# A nanobody against a Martelella DUF4189 protein

The target was a DUF4189 domain-containing protein from Martelella.

Target sequence: MMKATLAALMMVLSASVASAADDWNALAIDDDTMTVGMAVDQPSKEAAEALAKSECLKEGAKGCGTVVSREGGCLALSRNASGSSLGYGMEDTIQETVAEALKQCADGGKYEGCTVHSNMCASN

Starting nanobody, numbered sequentially along the chain: QVQLQESGGGSVQAGGSLRLSCVASGSFRKINFMDWYRQAPGKQRELVAGISSDGSPEYGDFVKGRFTISRDNAKNTVYLQMDSLKPEDTAVYYCAAFGLLPGGGMRKYWGHGTQVTVSS

Folding the sequences together gives this model.
């Protein structure tokens, strides 16, 4: 007697349990206004991107068309006080993530006074 | 279900001082930074000062050492000490916070504003 029917049921149950890793992070940026929405600890890429875009639009931005996401790791945002530059990082550690956000904000030294304004890591 | 409430606005003579406060309340999971903006009639809203959760401040160029931002994380409150006030500082001052809610969404939230009027 073969056990093929038990394997099908266990696959369905395993898929439900595997979705418990809520570690997708995303951000959405409106390039015209530099408005940002973010999402952390989401169950899928699609959920994270949709929530990040929704948060960006809730601030009144119209586009929010620059959308990036990753599984795990950290997010960071950097800006300068004049509002002329915005940078983001999405790396494995908070240190790498902050460094990337600051580097992107500074843009090779074109913009001064960049500081980190937000950082979050997936809590998995 | 979050709120930012400003207080401490009012009228003063040029050269005087005011201290603004803003309390963030409700279901914030985390508040990464808090800002003060201002908007005078017919002008664009502009950043006055911002402060991160670790206490690192930044200031708009026009502040020139006259204002000091500070933060009490235990009370979710940000302060703006405004000294040597000028008529040009007359504006509505708005508190803002970039905050995370329990559902995982994060964005900027705004208070309703408080009027500051500086007479010559």
């Amino acid at each position: 007697m073969m056990k093929a029917t038990l394997a099908a049921l266990m696959m369905v149950l395993s898929a439900s349990v595997a979705s418990a890793a809520d570690d997708w992070n995303a951000l959405a940026i409106d390039d015209d206004t530099m408005t940002v929405g973010m999402a952390v600890d989401q169950p899928s890429k699609e959920a994270a991107e949709a929530l990040a875009k929704s948060e960006c639009l809730k601030e009144g931005a119209k586009g929010c068309g620059t959308v990036v996401s990753r599984e795990g790791g950290c997010l960071a945002l950097s800006r300068n006080a004049s509002g002329s530059s915005l940078g983001y990082g999405m790396e494995d550690t908070i240190q790498e993530t902050v460094a990337e956000a600051l580097k992107q904000c500074a843009d090779g030294g074109k913009y001064e006074g960049c500081t980190v304004h937000s950082n979050m890591c997936a809590s998995n | 279900q979050v709120q930012l409430q400003e207080s401490g606005g009012g009228s003063v003579q040029a050269g005087g001082s005011l201290r603004l406060s803003c309390v963030a309340s409700g279901s914030f999971r985390k508040i990464n930074f808090m800002d003060w903006y201002r908007q005078a009639p017919g002008k664009q809203r502009e950043l006055v000062a911002g402060i991160s959760s670790d206490g690192s401040p930044e200031y708009g160029d026009f502040v020139k050492g006259r204002f000091t931002i500070s933060r009490d994380n235990a009370k979710n409150t940000v302060y703006l000490q405004m000294d040597s006030l000028k008529p040009e500082d007359t504006a509505v001052y708005y508190c803002a916070a970039f905050g995370l809610l329990p559902g995982g969404g994060m964005r900027k939230y705004w208070g309703h504003g408080t009027q500051v009027t500086v007479s010559s």

Every structure and binding effect here came from computed predictions of the complex, and none was measured.

## CDR1 and its neighbours

Let's begin with F33Y/D35Q. The binder's Phe33 rested against target His117, and its Asp35 formed a salt bridge with target Arg79. Predicted recognition of the target was poorer in this mutant than in the starting design, which remained the incumbent, our best so far. Tyr33 added target Val116 and Gln35 hydrogen-bonded to His117, but both salt bridges to Arg79 vanished, including one from binder Glu58. Losing that charge pairing probably outweighed the gains.

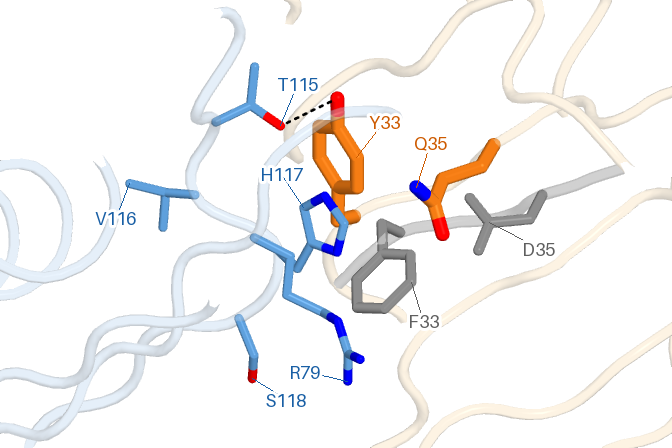
F33Y/D35Q near target Arg79, Val116 and His117, with old side chains gray, new ones orange and target residues blue. These views use one predicted model apiece and draw its polar contacts as dashes; the description keeps to bonds found in a majority of the models.

In R29Q/N32G, the binder gave up Arg29, which paired with target Asp41, and Asn32, which lay against target Ser118. Modelled binding strength seemed far lower than the incumbent's. Neither replacement kept a steady hold on the target. Glutamine lacks the charge and glycine the side chain, so either loss could have mattered.

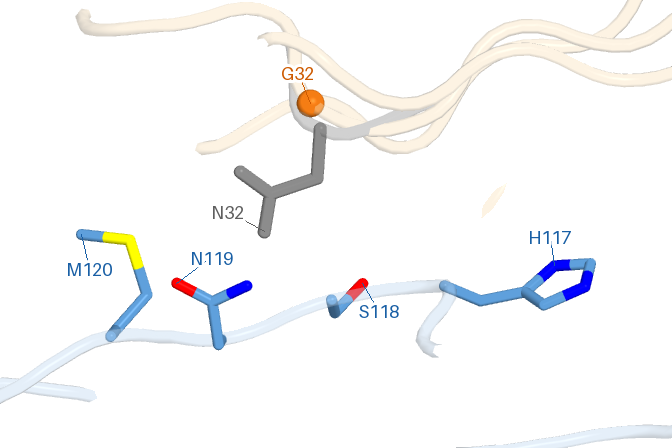
N32G beside target Ser118, Asn119 and Met120.

Next came Y59V/M106F. Binder Tyr59 only grazed target Ala81, while Met106, in CDR3, made a backbone-to-backbone hydrogen bond with target Met38 and leaned on Met38 and Met120. The pair was expected to weaken binding. Val59 had no lasting contact, and Phe106 kept Met38 but lost Met120. A rigid ring may have fitted poorly there, though the two mutations were not separated.

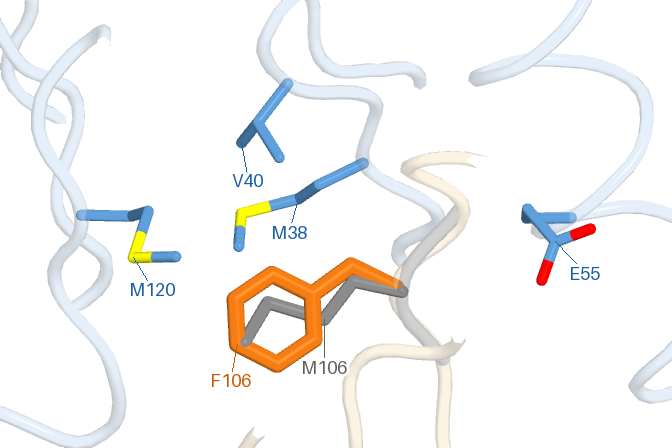
M106F among target Met38, Val40 and Met120.

R29N/F98W replaced the binder's partner for target Asp41, along with Phe98, which sat against target Met38, Leu77 and Ser118. For predicted binding, this was very harmful. Asn29 lost touch with the target. Trp98 reached target Val36 and hydrogen-bonded to the His117 backbone, yet both salt bridges to Arg79 broke. The larger ring may have displaced its neighbours, compounding the loss at position 29.

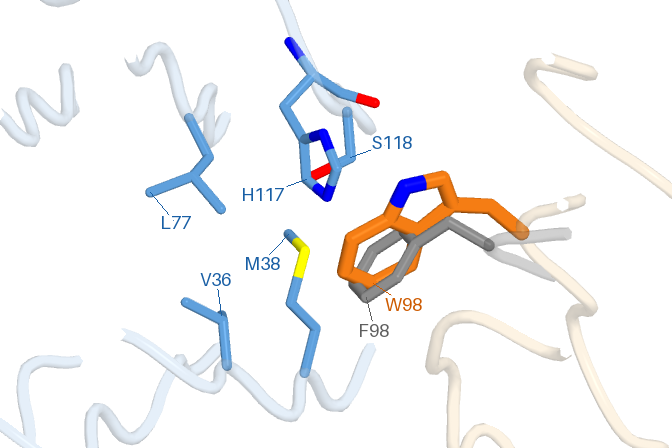
F98W among target Val36, Met38, Leu77, His117 and Ser118.

## The target helix and the strand around Ser118

Now consider G105H/R107T. Binder Gly105 brushed target Met38, Leu51 and Glu55. Binder Arg107 lay along the target helix at Glu55, Lys58 and Glu59, forming a salt bridge with Glu55. Were the binder to take on both mutations, the predicted result would be a large loss of binding. The mutant could not be placed reliably, so its contacts were unknown. Crowding by histidine and removal of the positive charge were both plausible causes.

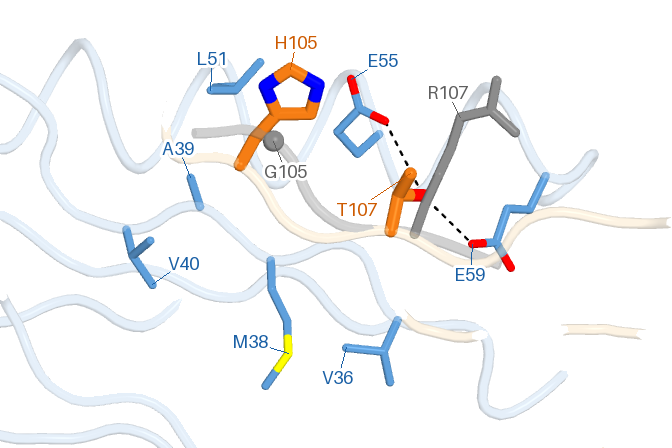
G105H/R107T with target Met38, Leu51, Glu55 and Glu59.

N32F/S52N changed binder Asn32, next to target Ser118, and Ser52 in CDR2, which had no steady partner. Computed recognition improved, and this mutant became the incumbent. Phe32 covered both Ser118 and Met120 of the target, while Asn52 just reached Val116. Although a few CDR3 contacts dropped away, an aromatic ring against methionine offered a likely gain in nonpolar packing. Neither mutation was tried alone.

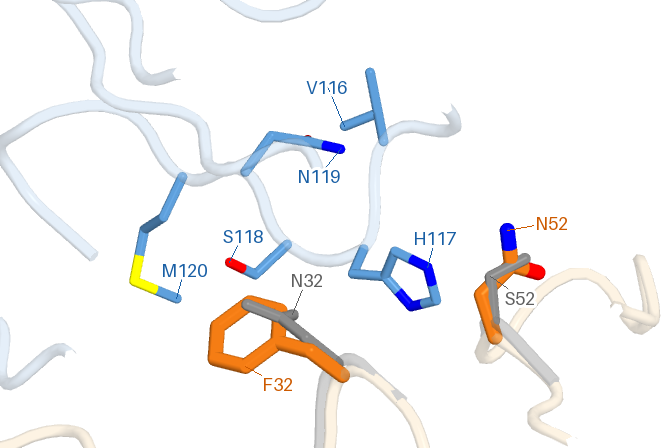
N32F/S52N along target Val116, Ser118 and Met120.

## CDR3 along the Met38–Gln42 strand

G103A added a methyl group to binder Gly103, whose backbone hydrogen-bonded to target Gln42. Predicted binding strength seemed level with the incumbent's, so the glycine stayed. Ala103 made the same bond and nothing more, suggesting that its methyl had no part in the interface.

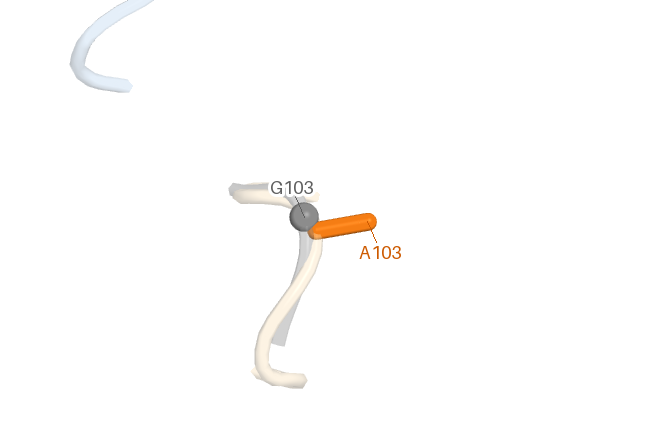
G103A, with no target residue near enough to be drawn.

One position along, G104T replaced binder Gly104, which joined target Val40 through a hydrogen bond between their backbones. It was expected to weaken binding greatly. No trustworthy arrangement of the complex emerged. Threonine branches right beside the backbone, and may have blocked a close approach or a loop shape that glycine allowed.

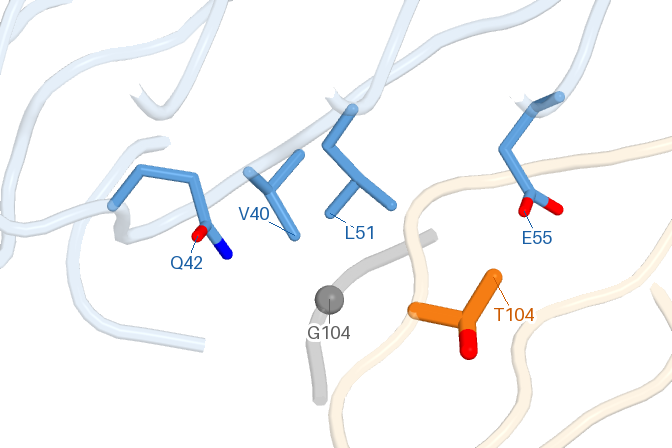
G104T laid onto the earlier design's pose, near target Val40, Gln42 and Leu51.

G104I put a nonpolar side chain on that same link to target Val40. In the prediction, it was very harmful to binding. Again the complex had no dependable geometry. Isoleucine shares threonine's branching but lacks its hydroxyl, so shape seemed a likelier cause than polarity.

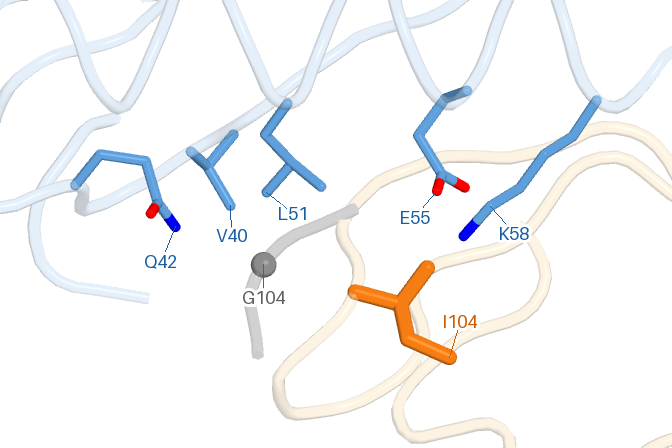
G104I laid onto the earlier design's pose, near target Val40, Leu51 and Glu55.

M106A trimmed binder Met106, which now touched target Met38 and Val40 and still bonded to the Met38 backbone. With that change, the modelled result was an improvement in binding, and the mutant took over as incumbent. Ala106 kept both kinds of contact with Met38. Elsewhere, binder Phe32 reached Met38, Phe98 regained target Leu77, and Arg29 recovered its salt bridge to target Asp41. The smaller side chain probably let its neighbours settle closer.

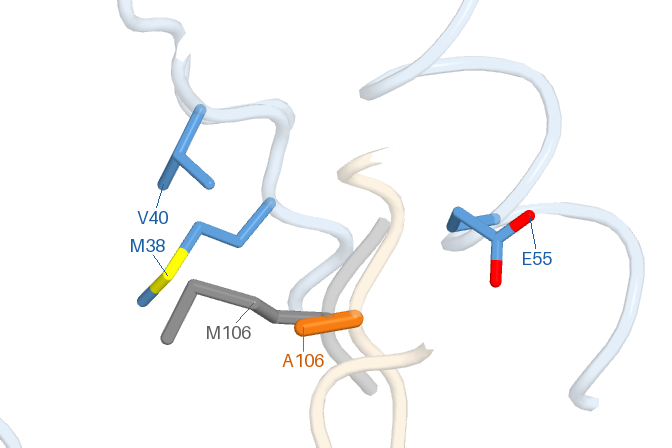
M106A beside target Met38, Val40 and Glu55.

## Around Glu59 and Arg79

G105A/K108R altered binder Gly105, lightly touching target Met38, Leu51 and Glu55, and Lys108, which lay against target Glu59 but also near the like charge of target Arg79. Predicted recognition about equalled the incumbent's, and the pair was set aside. Ala105 settled against Leu51 and Glu55, while Arg108 formed a salt bridge with Glu59 and avoided Arg79. These favourable-looking contacts did not explain the flat result.

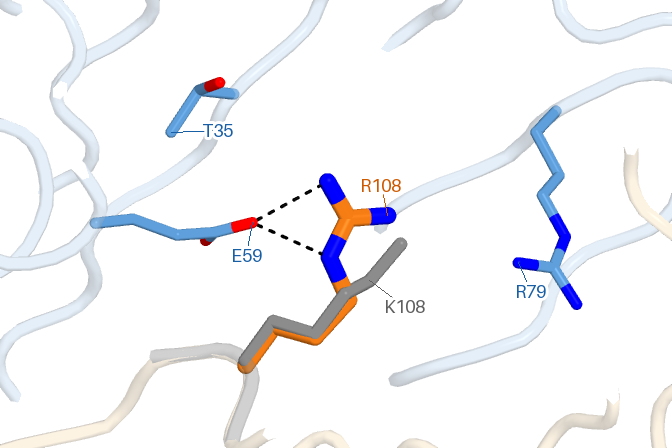
K108R with target Thr35, Glu59 and Arg79.

F33L/K108R combined the same change beside target Glu59 with replacement of binder Phe33, then resting on target Arg79 and His117. Computed binding strength seemed higher than the incumbent's, so both mutations were carried forward. Leu33 kept both partners, Arg108 again bridged to Glu59, and the binder's framework Leu47 gained contact with Arg79. Leucine may have left more room around that arginine, but the gain could have needed both mutations.

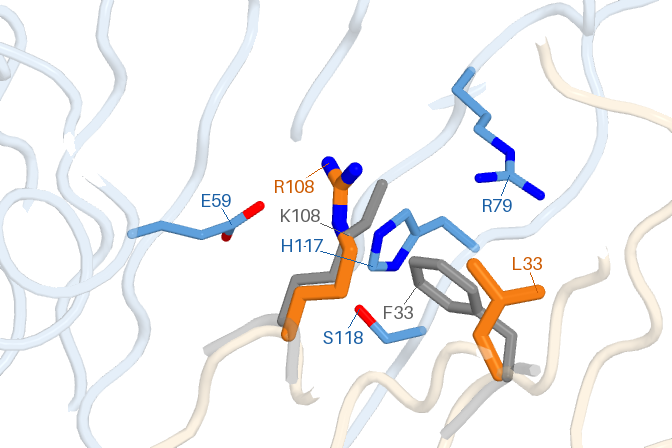
F33L/K108R with target Glu59, Arg79 and His117.

## The strands at Val40 and His117

G104Y placed a large ring at binder Gly104, the backbone partner of target Val40. It was expected to weaken binding. Tyr104 preserved that bond and lay against target Val40 and Asp41. However, binder Arg29 lost Asp41, Gly103 lost Gln42, and Leu47 lost Arg79. The ring apparently made its contacts at the expense of existing ones.

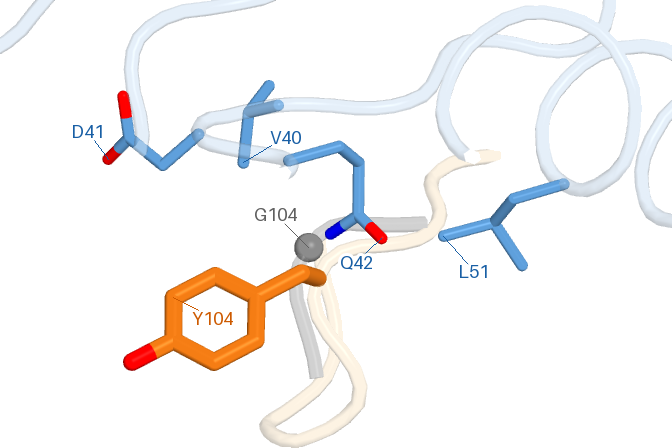
G104Y near target Val40, Asp41 and Gln42.

F32H/L33Y changed binder Phe32, which covered target Met38, Ser118 and Met120, and Leu33, which touched target Arg79 and His117. For modelled binding, this was harmful. His32 hydrogen-bonded to the backbone of target Asn119 but let go of Met38, and Tyr33 kept only His117. Binder Asp35 lost its salt bridge to Arg79, and Asn52 its bond to the target's Val116 backbone. These more polar rings seemed a poorer fit, though their effects could not be separated.

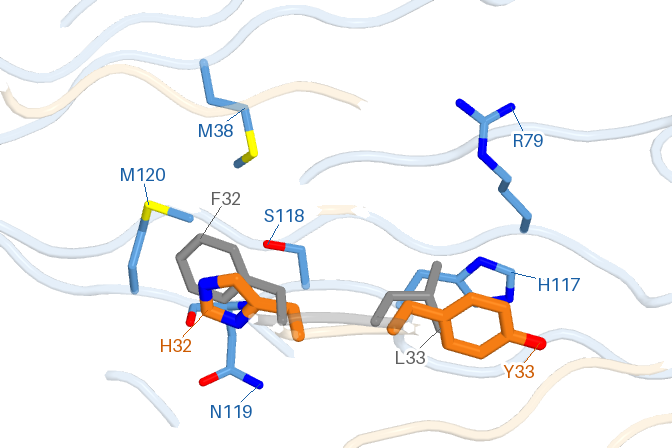
F32H/L33Y with target Met38, Arg79, His117 and Asn119.

G50E/A106T replaced binder Gly50, at the fringe of target Arg79, and Ala106, which packed and backbone-bonded with target Met38. Were the binder to adopt them, a large loss of binding would be expected. Thr106 added a hydrogen bond to the Met38 backbone, but Glu50 found no steady partner, and binder Asp35 and Leu47 both lost Arg79. An unpaired acid may have disrupted that cluster, and threonine may also have been too bulky.

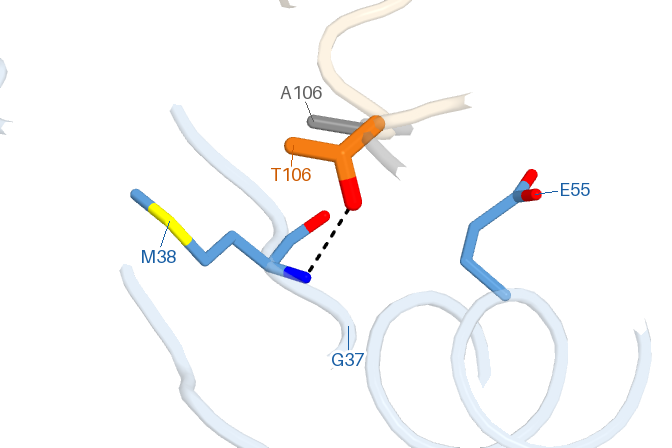
A106T beside target Gly37, Met38 and Glu55.

## The CDR3 turn and the edge of CDR2

G104P swapped the binder's flexible link to target Val40 for a constrained ring. Predicted recognition was far poorer than in the incumbent. Pro104 retained a backbone bond to Val40 and touched target Val40, Gln42 and Leu51. Yet binder Arg29 lost Asp41, Phe32 lost Met120, and Leu47 lost Arg79. Proline probably shifted the loop enough to disturb the wider fit.

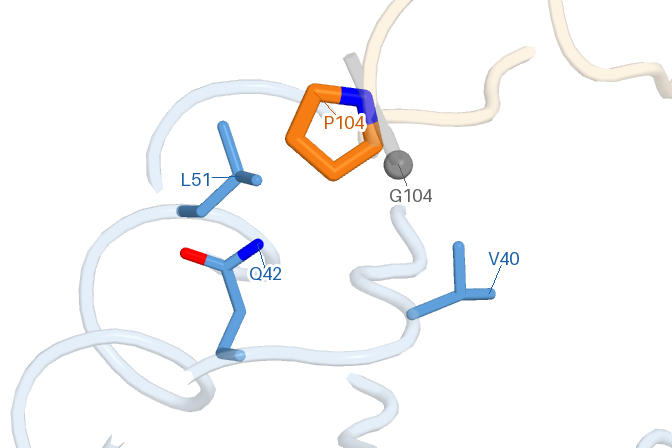
G104P among target Val40, Gln42 and Leu51.

N52D/Y109R changed binder Asn52, hydrogen-bonded to the backbone of target Val116, and Tyr109, which only skimmed target Glu55. Modelled binding strength seemed about level with the incumbent's, and neither mutation was kept. Asp52 traded its bond for contact with target His117, while Arg109 stayed peripheral. With binder Phe98 also exchanging partners, small gains and losses may have cancelled.

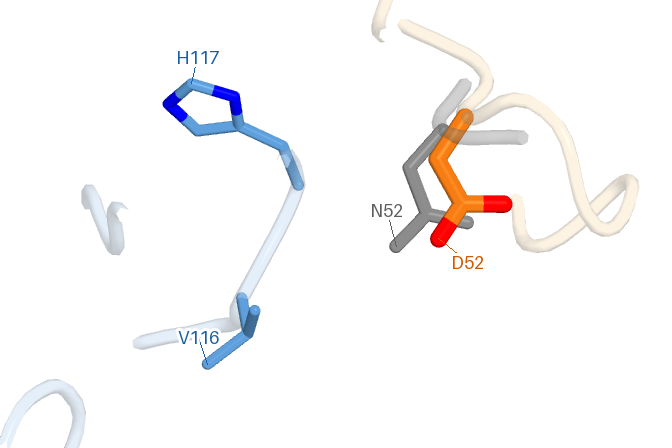
N52D beside target Val116 and His117.

L33F/G104N restored phenylalanine where binder Leu33 met target Arg79 and His117, and replaced Gly104 opposite target Val40. The pair was expected to weaken binding. Phe33 kept the same partners and Asn104 added a hydrogen bond to the Val40 backbone, but binder Arg29 again lost target Asp41. That matched the tyrosine and proline mutants, suggesting crowding at 104, although the reversal at 33 may have contributed.

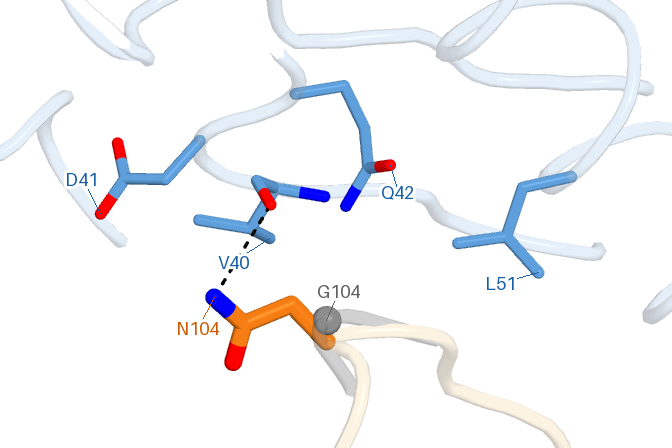
G104N near target Val40, Asp41 and Gln42.

## The whole interface

The best design overall carried N32F/F33L/S52N/M106A/K108R. It was predicted to bind far better than the starting nanobody, with a confidently modelled interface.

Final sequence: QVQLQESGGGSVQAGGSLRLSCVASGSFRKIFLMDWYRQAPGKQRELVAGINSDGSPEYGDFVKGRFTISRDNAKNTVYLQMDSLKPEDTAVYYCAAFGLLPGGGARRYWGHGTQVTVSS

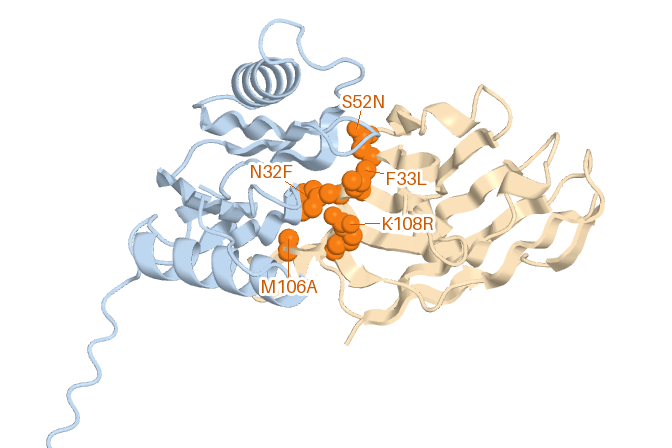
The final complex, with the target pale blue, the binder pale orange and side chains that differ from the start as orange spheres.

So what did this target want? The predictions favoured a CDR3 lying close along the target's Met38–Gln42 strand, held by backbone bonds from binder positions 103, 104 and 106. Position 104 needed glycine: every replacement fared worse, even those that added contacts. Alanine was tolerated at 103 and preferred to methionine at 106.

Beside that strand, the predictions favoured nonpolar packing: binder Phe32 on target Met38 and Met120, Phe98 on Val36, Met38 and His117, Leu100 on Val40 and Met120, and Leu33 and Leu47 against Arg79. They also favoured matched charges, with binder Asp35 and Glu58 at target Arg79, Arg29 at Asp41, and Arg107 and Arg108 at the helix's Glu55 and Glu59. Positions 52 and 109 looked more forgiving.

The things to avoid, on the evidence of paired mutations, were tyrosine at binder position 33, tryptophan at 98, an acid at 50, residues larger than alanine at 105 or 106, and removal of Arg29 or Arg107. Above all, new contacts did not pay off in the predictions when they came at the cost of a salt bridge to target Arg79 or Asp41.